# Fitting a minibinder to a hemerythrin-like domain

The site on this target, a hemerythrin-like domain-containing protein from Rhodospirillales, mixes oily side chains with charged and polar ones along helices and loops. A binder has to match that patchwork in shape and chemistry, paying for any polar group it takes away from water.

Target sequence: MGAITWRRQLSVGQPAIDDDHKHLIEYLNELDAALAAPRFQPVRVAKILVKLLEYTKEHFAREERIMQIVRYPKFEEHVAMHRAAVKMVSELSNRFSIEPTHENAEKLYKFTADWLVRHIILMDTQLTPYVRGVWA

Starting minibinder, 89 residues: SKLILSFIITILFSAAAAVDDPDDKEELKKFIKRVLRSMNPDDFRFFLRFYRRYLRERRRRLPSREGRRQFRRIVEIFGEVIKEVMSEQ

A model of the two together, with the target as the first chain:
């Protein structure tokens, strides 16, 4: 596991979406740091997970609204990817809530970090031609 | 959808069950208050229904001494926080 570094390749070119992605990466890096601590800190991990989930909810709403405004042709496919991620994160979060171990927190972090980076690179960057010149 | 909200709530229950240091407990109470205060009225009503259901189901499924201690910590922390949040409204 390692910290995620913001790179220009992650930019969608829309300020609100890019800012959201930077914040999500910051929460994931916070979680990575918490999981690297010498002693497992389940309360610290839980608080970071709640902040990440709260922000993810707001981010998906903003991104989906922007997609509607610009009439993004792959809107339904993109929303389905968001819903699938929420379902998987929900399953992993439930496992952590039942058994709050380092292993279960690690699985949740790994899935979320891998999913976010792939989703930005493969799906969100397709928004760029539609969102250029669209402010907020 | 209330799906993300239900997972936020269950994560907070897990944190409450796990907390044993008094300073961490006070910080967790402040954190939970912030989360509950951020909810719109529909989300808060959902939280209360979810909490009541959780208490009923947990009481029925607490065979171990550790499980009973965890349940008591959750009830203590959330009971206090809910009382404070509701008194502000």
């Amino acid at each position: 596991m390692g910290a995620i570094t913001w790179r220009r390749q992650l930019s969608v070119g829309q300020p609100a979406i890019d800012d959201d992605h930077k914040h999500l990466i910051e929460y994931l890096n916070e979680l990575d740091a918490a999981l690297a601590a010498p002693r497992f800190q389940p309360v610290r991990v839980a608080k970071i997970l709640v902040k990440l989930l709260e922000y993810t909810k707001e981010h998906f709403a903003r991104e989906e609204r922007i997609m509607q405004i610009v009439r993004y042709p792959k809107f339904e496919e993109h929303v389905a990817m968001h819903r699938a991620a929420v379902k998987m994160v929900s399953e992993l979060s439930n496992r952590f809530s039942i058994e709050p171990t380092h292993e279960n927190a690690e699985k949740l972090y790994k899935f979320t970090a891998d999913w976010l980076v792939r989703h930005i690179i493969l799906m969100d960057t397709q928004l760029t031609p539609y969102v250029r010149g669209v402010w907020a | 959808s209330k799906l993300i909200l239900s997972f936020i709530i269950t994560i907070l229950f897990s944190a409450a069950a796990a907390v044993d240091d008094p300073d961490d407990k006070e910080e967790l109470k402040k954190f939970i208050k912030r989360v509950l205060r951020s909810m719109n009225p529909d989300d808060f009503r959902f939280f209360l229904r979810f909490y009541r259901r959780y208490l009923r189901e947990r009481r029925r499924r607490l065979p171990s001494r550790e499980g009973r201690r965890q349940f008591r910590r959750i009830v203590e922390i959330f009971g206090e926080v809910i009382k404070e949040v509701m008194s502000e409204q």

The structures and binding effects here are model predictions, so experiments might show something different. Each mutant is made from, and compared with, the best design so far, called the template. All edits are in the binder.

## Helices 1 and 2 around target Val50

Q: Binder Ile11 rests against target Ala46, Leu49 and Val50, Val19 against target Val43, and Phe31 against target Lys47, Val50 and Lys51. Would the I11E, V19I, F31D mutant be a stronger or a weaker candidate?

A: Far weaker, by prediction. No reliable binding arrangement emerges. Putting acids where hydrophobic side chains meet the target is probably costly, though no single edit can be blamed.

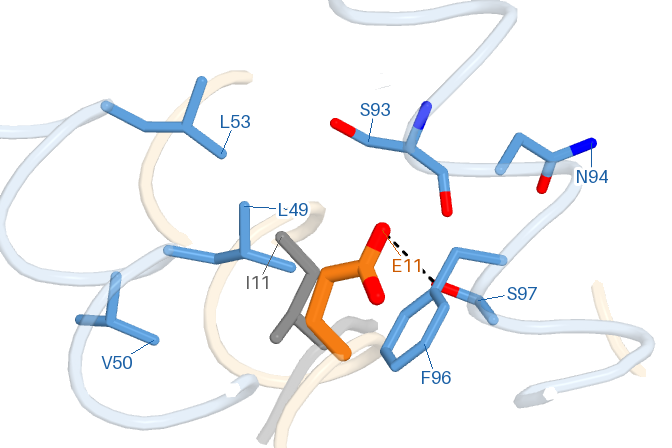
I11E near target Leu49, Val50 and Phe96, with the old side chain gray, the new one orange and the target's residues blue. Dashes in these pictures mark polar contacts in a single prediction; a bond that most other predictions lack is treated as absent in the text.

Q: Suppose I11M, A15Q and V35Y are present. Besides Ile11, they replace Ala15, which grazes target Val43 and Ala46, and Val35, which grazes target Val50 and Glu54. Is this a poorer binder?

A: Yes, it is predicted to be poorer. Met11 keeps target Ala46 and Leu49 but trades Val50 for Phe96. Gln15 meets target Pro42 and Ala46, while Tyr35 lies against target Val50 and hydrogen-bonds to Glu54. Binder Arg34 loses its salt bridge to that glutamate, although Glu27 gains one to target Lys47. The new contacts apparently do not repay the disturbance.

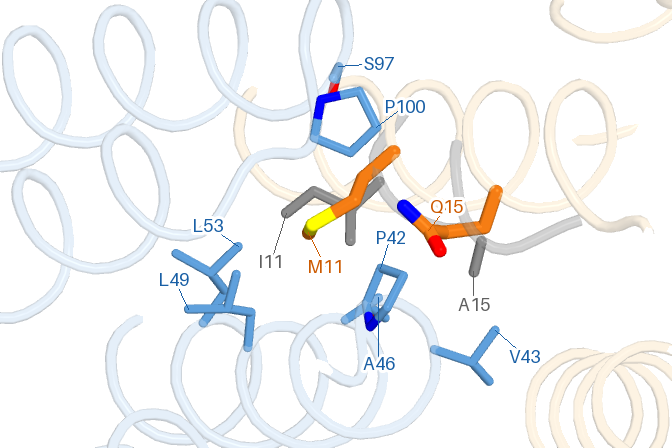
I11M and A15Q beside target Pro42, Ala46 and Leu49.

Q: Binder Leu12 leans on target Val50. How would you describe the impact of L12H?

A: Strongly negative, the predictions say, with no convincing placement on the target. This edit stands alone, so it suggests that a polar ring is a poor substitute for leucine against valine.

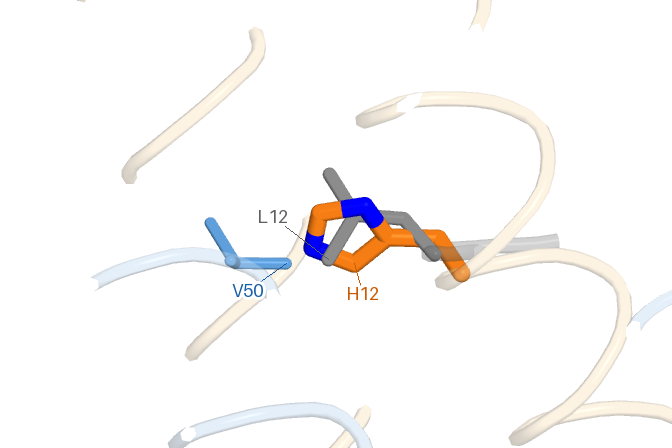
L12H next to target Val50.

Q: Binder Ile8 contacts target Val50, Leu53 and Glu54, Glu27 brushes target Lys47, and Leu28 sits on target Val43. Do I8M, E27D and L28E make a stronger or a weaker candidate?

A: Much weaker, as modelled, and no dependable complex forms. A charge facing target Val43 is a plausible culprit, but the edits are not separated.

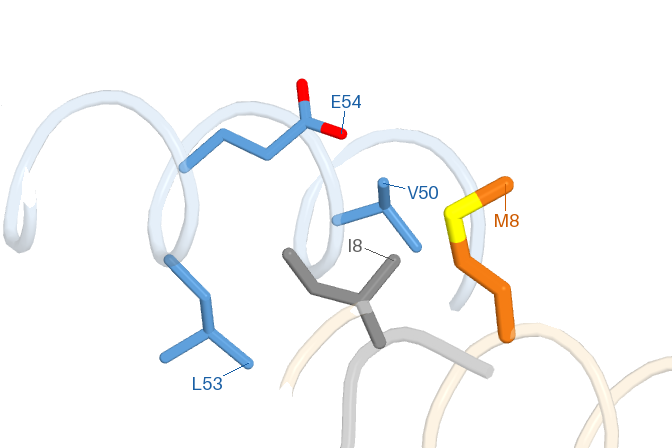
I8M with target Val50, Leu53 and Glu54.

Q: Binder Ile4 touches target Leu53, Lys57 and Val86. Suppose I4T comes with E27K and F31K, both at positions facing target Lys47. Does binding suffer?

A: Yes, it is expected to suffer badly, and the binder's position becomes uncertain. The new lysines may repel target Lys47 and Lys51, and the hydrophobic cover of binder Phe31 is gone. The starting design remains the template.

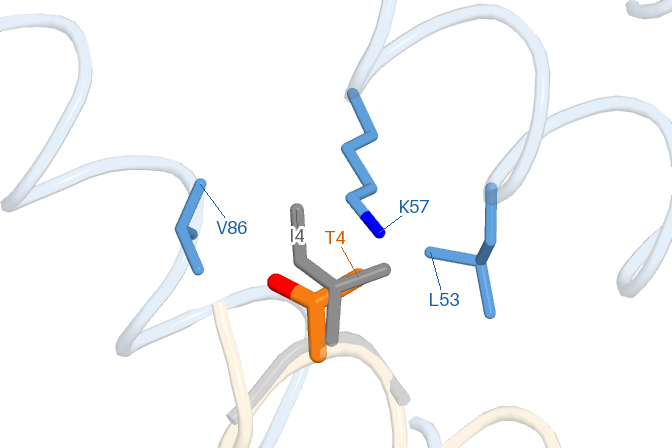
I4T, laid onto the earlier design's pose, near target Leu53, Lys57 and Val86.

## Helix 3 and the length of helix 1

Q: Binder Arg58, in helix 3, has no lasting contact with the target. What is the impact of R58F?

A: Positive, by prediction, and this mutant becomes the template. Phe58 makes no lasting contact here either. Binder Phe7 gains target Asn94, while Val19 leaves target Val43. These contacts do not explain the gain.

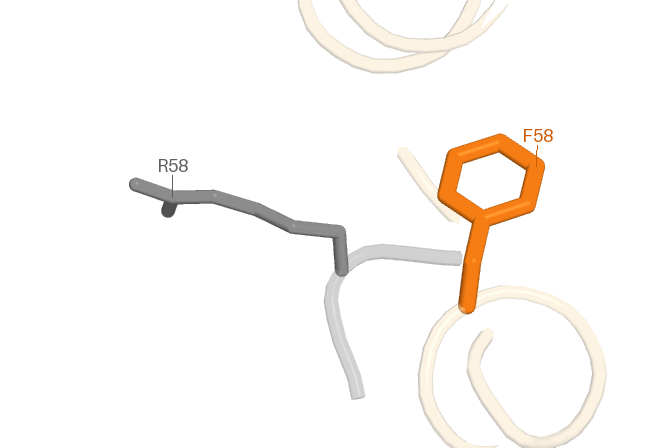
R58F, with no target residue close enough to be drawn.

Q: Binder Lys2 has no regular target partner, Ser14 hydrogen-bonds to the backbone of target Ser97, and Asp43 forms a salt bridge with target Lys57. Is the K2R, S14G, D43A mutant stronger or weaker?

A: Neither; its computed binding is about equivalent, and the template stays. Arg2 and Ala43 hold nothing steadily, and Gly14 only skims target Phe96, Ser97 and Pro100. Both polar links seem dispensable, perhaps because water can replace them.

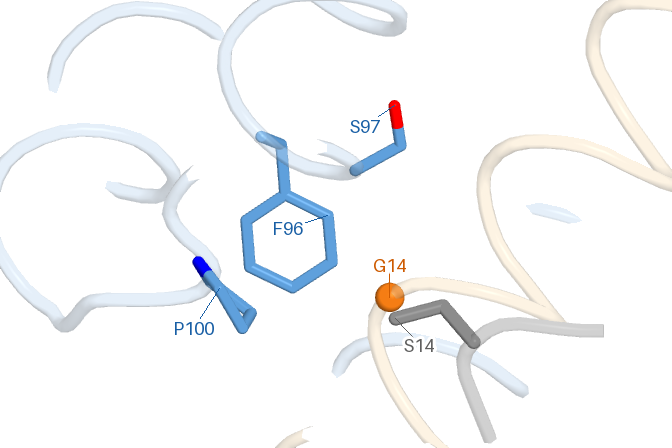
S14G near target Phe96, Ser97 and Pro100.

Q: Binder Thr10 and Ser14 both touch target Ser97, while Ala18 just reaches target Val43. Suppose T10S, S14G and A18L are present. Is the binder poorer?

A: No, it is predicted to be better, and all three edits enter the template. The binder shifts, with Ser10 on target Ser93, Gly14 making only light contact, and Leu18 against target Pro42, Phe96, Pro100 and Thr101. Leucine filling this largely nonpolar patch is a likely reason, though its smaller neighbours may help.

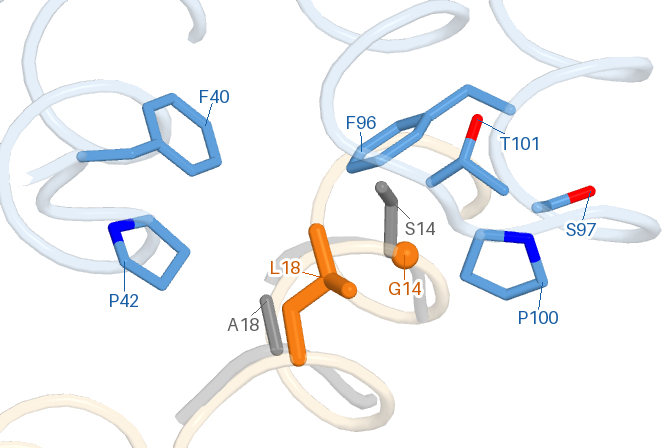
A18L and S14G, with the old binder laid onto the new pose, near target Pro42, Phe96, Pro100 and Thr101.

Q: Binder Phe7 now presses on target Leu53, Val89 and Ser90. How would you describe the impact of F7A?

A: Positive, as modelled, so F7A joins the template. Ala7 itself makes little contact, but binder Ile4 gains target Val86, Ile8 gains target Leu53, and Phe31 gains target Lys51. Ile8 gives up target Glu54, and Leu18 target Thr101. Removing the ring probably lets the helix settle more comfortably.

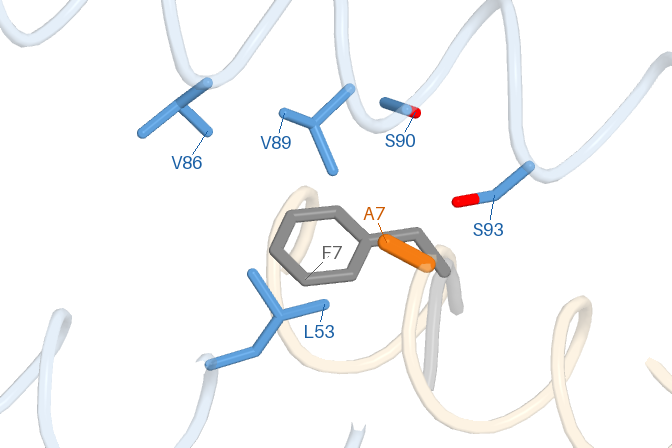
F7A facing target Leu53, Val89, Ser90 and Ser93.

## Contacts with target Val43, Leu53 and Ser90

Q: Binder Leu28 lies against target Val43. Would L28Y give a stronger or a weaker candidate?

A: Neither, by prediction, and it is not kept. Tyr28 reaches target Ala46 as well as Val43, but binder Asp24 and Glu27 lose some packing nearby. Gains and losses may cancel.

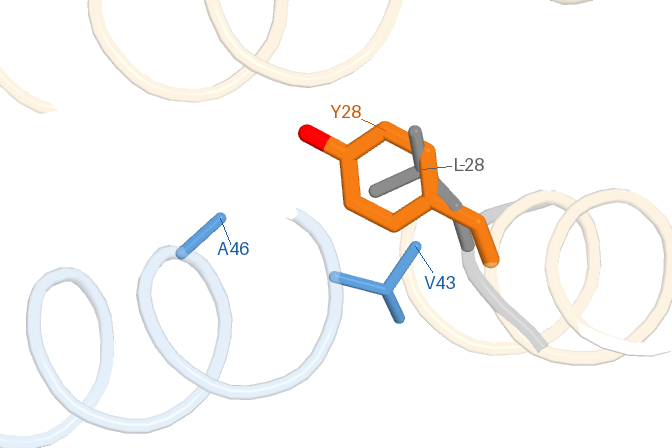
L28Y beside target Val43 and Ala46.

Q: Binder Leu3 touches target Val86 and Ser90, Ile8 touches target Val50 and Leu53, and Val35 grazes target Val50 and Glu54. With L3Y, I8T and V35H, is the binder poorer?

A: No, it is expected to be about as good, and the template stands. Tyr3 adds target Lys87, Thr8 keeps isoleucine's partners, and His35 hydrogen-bonds to target Glu54. Losses elsewhere, including contacts with target Pro100, may offset the additions.

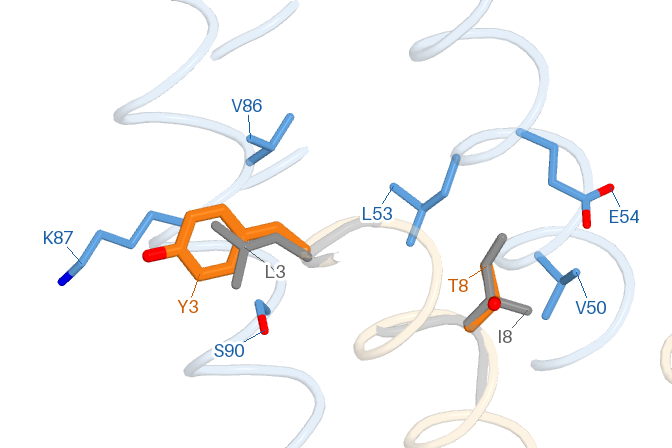
L3Y and I8T near target Val50, Leu53, Val86 and Lys87.

Q: Binder Ala7 lightly brushes target Leu53, Val89, Ser90 and Ser93. What is the impact of A7Y?

A: Negative, the predictions say, so alanine stays. Tyr7 takes up the contacts phenylalanine had, with target Leu53, Val89 and Ser90, while binder Ile4, Ile8 and Phe31 lose exactly those they gained through F7A. A bulky ring here seems to prop its neighbours away from the target.

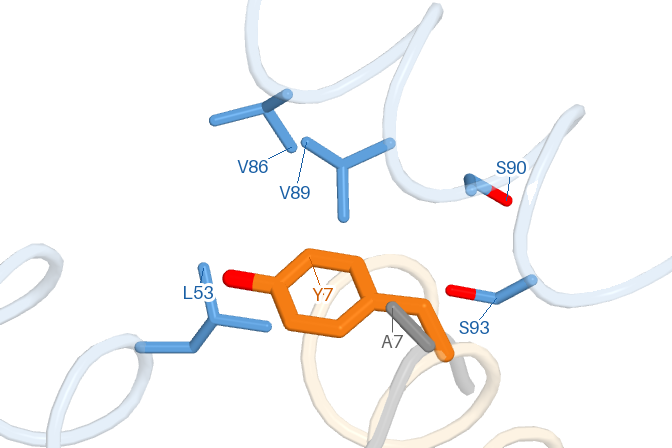
A7Y facing target Leu53, Val89 and Ser90.

## The side facing target Ser93 and Ser97

Q: Binder Gly14 skims target Phe96, Ser97 and Pro100. Is the G14K mutant a stronger or a weaker candidate?

A: Neither; modelled binding is similar, and glycine stays. Lys14 lies along target Ser97 and Pro100, while nearby contacts rearrange. Its flexible chain can probably keep the charge in water, so a tiny residue appears unnecessary here.

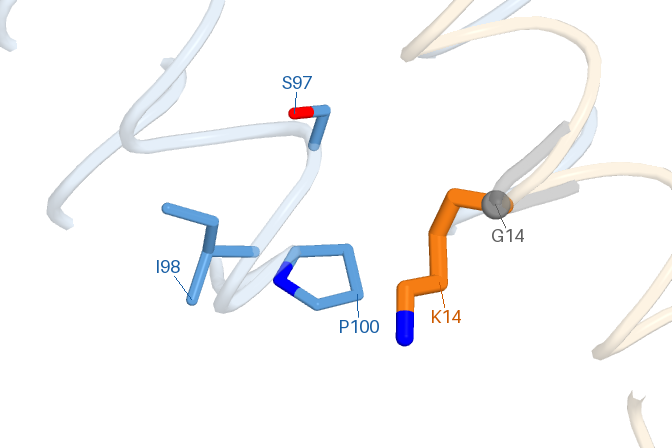
G14K, with the old binder laid onto the new pose, near target Ser97, Ile98 and Pro100.

Q: Binder Ser10 contacts target Ser93. Suppose S10M is present. Does binding become poorer?

A: No, it is predicted to be about as good, and the template is unchanged. Met10 spreads over target Ser90, Ser93, Asn94 and Ser97, but binder Leu18 loses target Phe96. Covering polar residues with an oily side chain probably earns little.

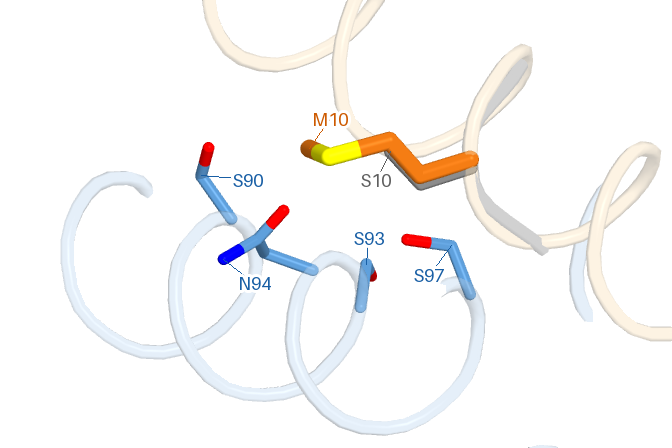
S10M with target Ser90, Ser93, Asn94 and Ser97.

## Along the target helix from Val43 to Lys57

Q: Binder Asp24 rests on target Val43. How would you describe the impact of D24S?

A: Negligible, as computed, so it is not adopted. Ser24 hardly reaches the valine, and other contacts hold. An aspartate against a nonpolar side chain presumably offers little to lose.

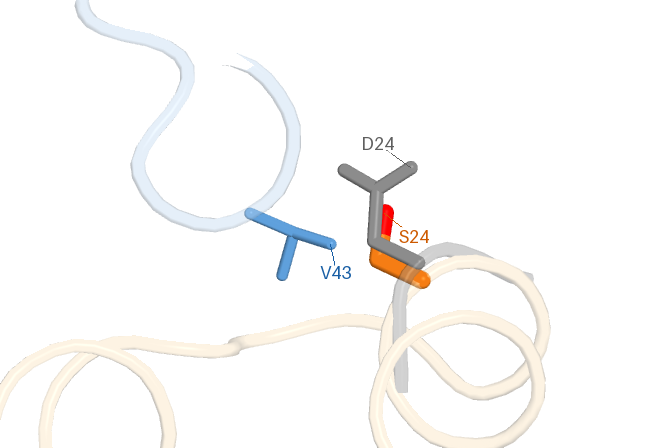
D24S next to target Val43.

Q: Binder Ile4 meets target Leu53, Lys57 and Val86. Does I4A make a stronger or a weaker candidate?

A: Neither, by prediction, and isoleucine stays. Ala4 only grazes target Val86, and Ile11 loses target Leu49. Binder Leu3 gains target Lys87 and Ala7 gains target Ser90, which may compensate.

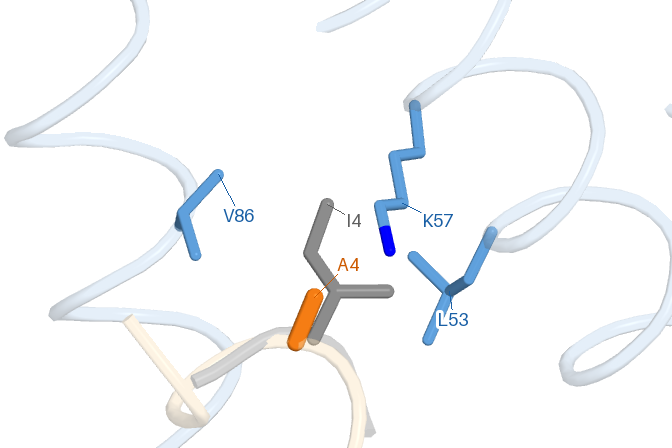
I4A near target Leu53, Lys57 and Val86.

Q: Binder Ile8 sits against target Val50 and Leu53. Suppose I8Q is present. Is this a poorer binder?

A: No, its predicted binding is much the same, and the edit is not kept. Gln8 retains both partners and hydrogen-bonds to target Glu54 and the backbone of Val50. Binder Gln70 loses its bond to the backbone of target Pro100. The new bonds may only repay that loss and the cost of shedding water.

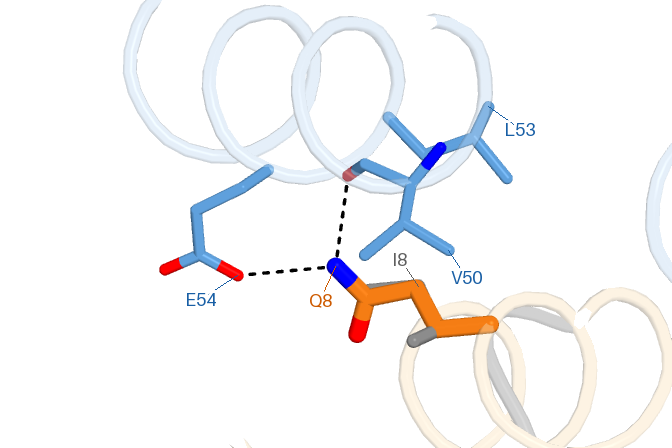
I8Q with target Val50, Leu53 and Glu54.

## The whole interface

The best design carries F7A, T10S, S14G, A18L and R58F. It is predicted to bind far better than the start, with a confidently modelled interface.

Final sequence: SKLILSAIISILFGAAALVDDPDDKEELKKFIKRVLRSMNPDDFRFFLRFYRRYLREFRRRLPSREGRRQFRRIVEIFGEVIKEVMSEQ

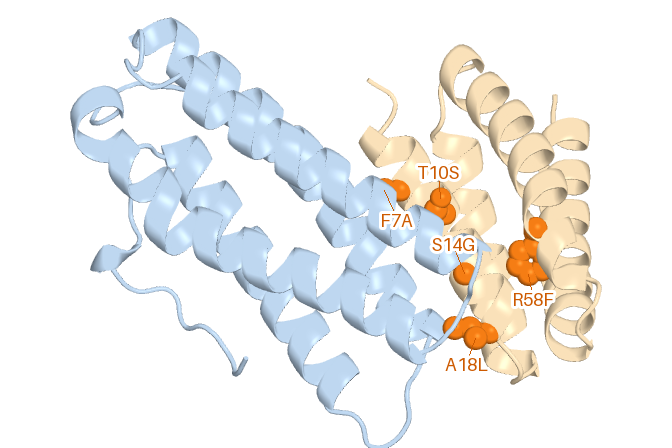
The final complex, with the target pale blue, the binder pale orange and the side chains that differ from the start as orange spheres.

The predictions favor a hydrophobic centre: binder Ile11, Leu12 and Phe31 around target Val50, extended by Leu18 against target Pro42, Phe96 and Pro100. Of these, only Leu12 is tested alone. Binder Phe58 also helps, and in the final complex it lies on target Ile98 and Pro100, although it lacks those contacts when first introduced.

They also favor a small residue at binder position 7, where alanine beats both aromatic rings. Binder positions 4, 8, 10, 14 and 24 tolerate changes in size or polarity, and position 28 accepts leucine or tyrosine. Extra hydrogen bonds to target Glu54 bring no evident gain. What to avoid, on these predictions, is bulk at position 7, histidine at position 12 and probably charge at positions 11, 28 and 31.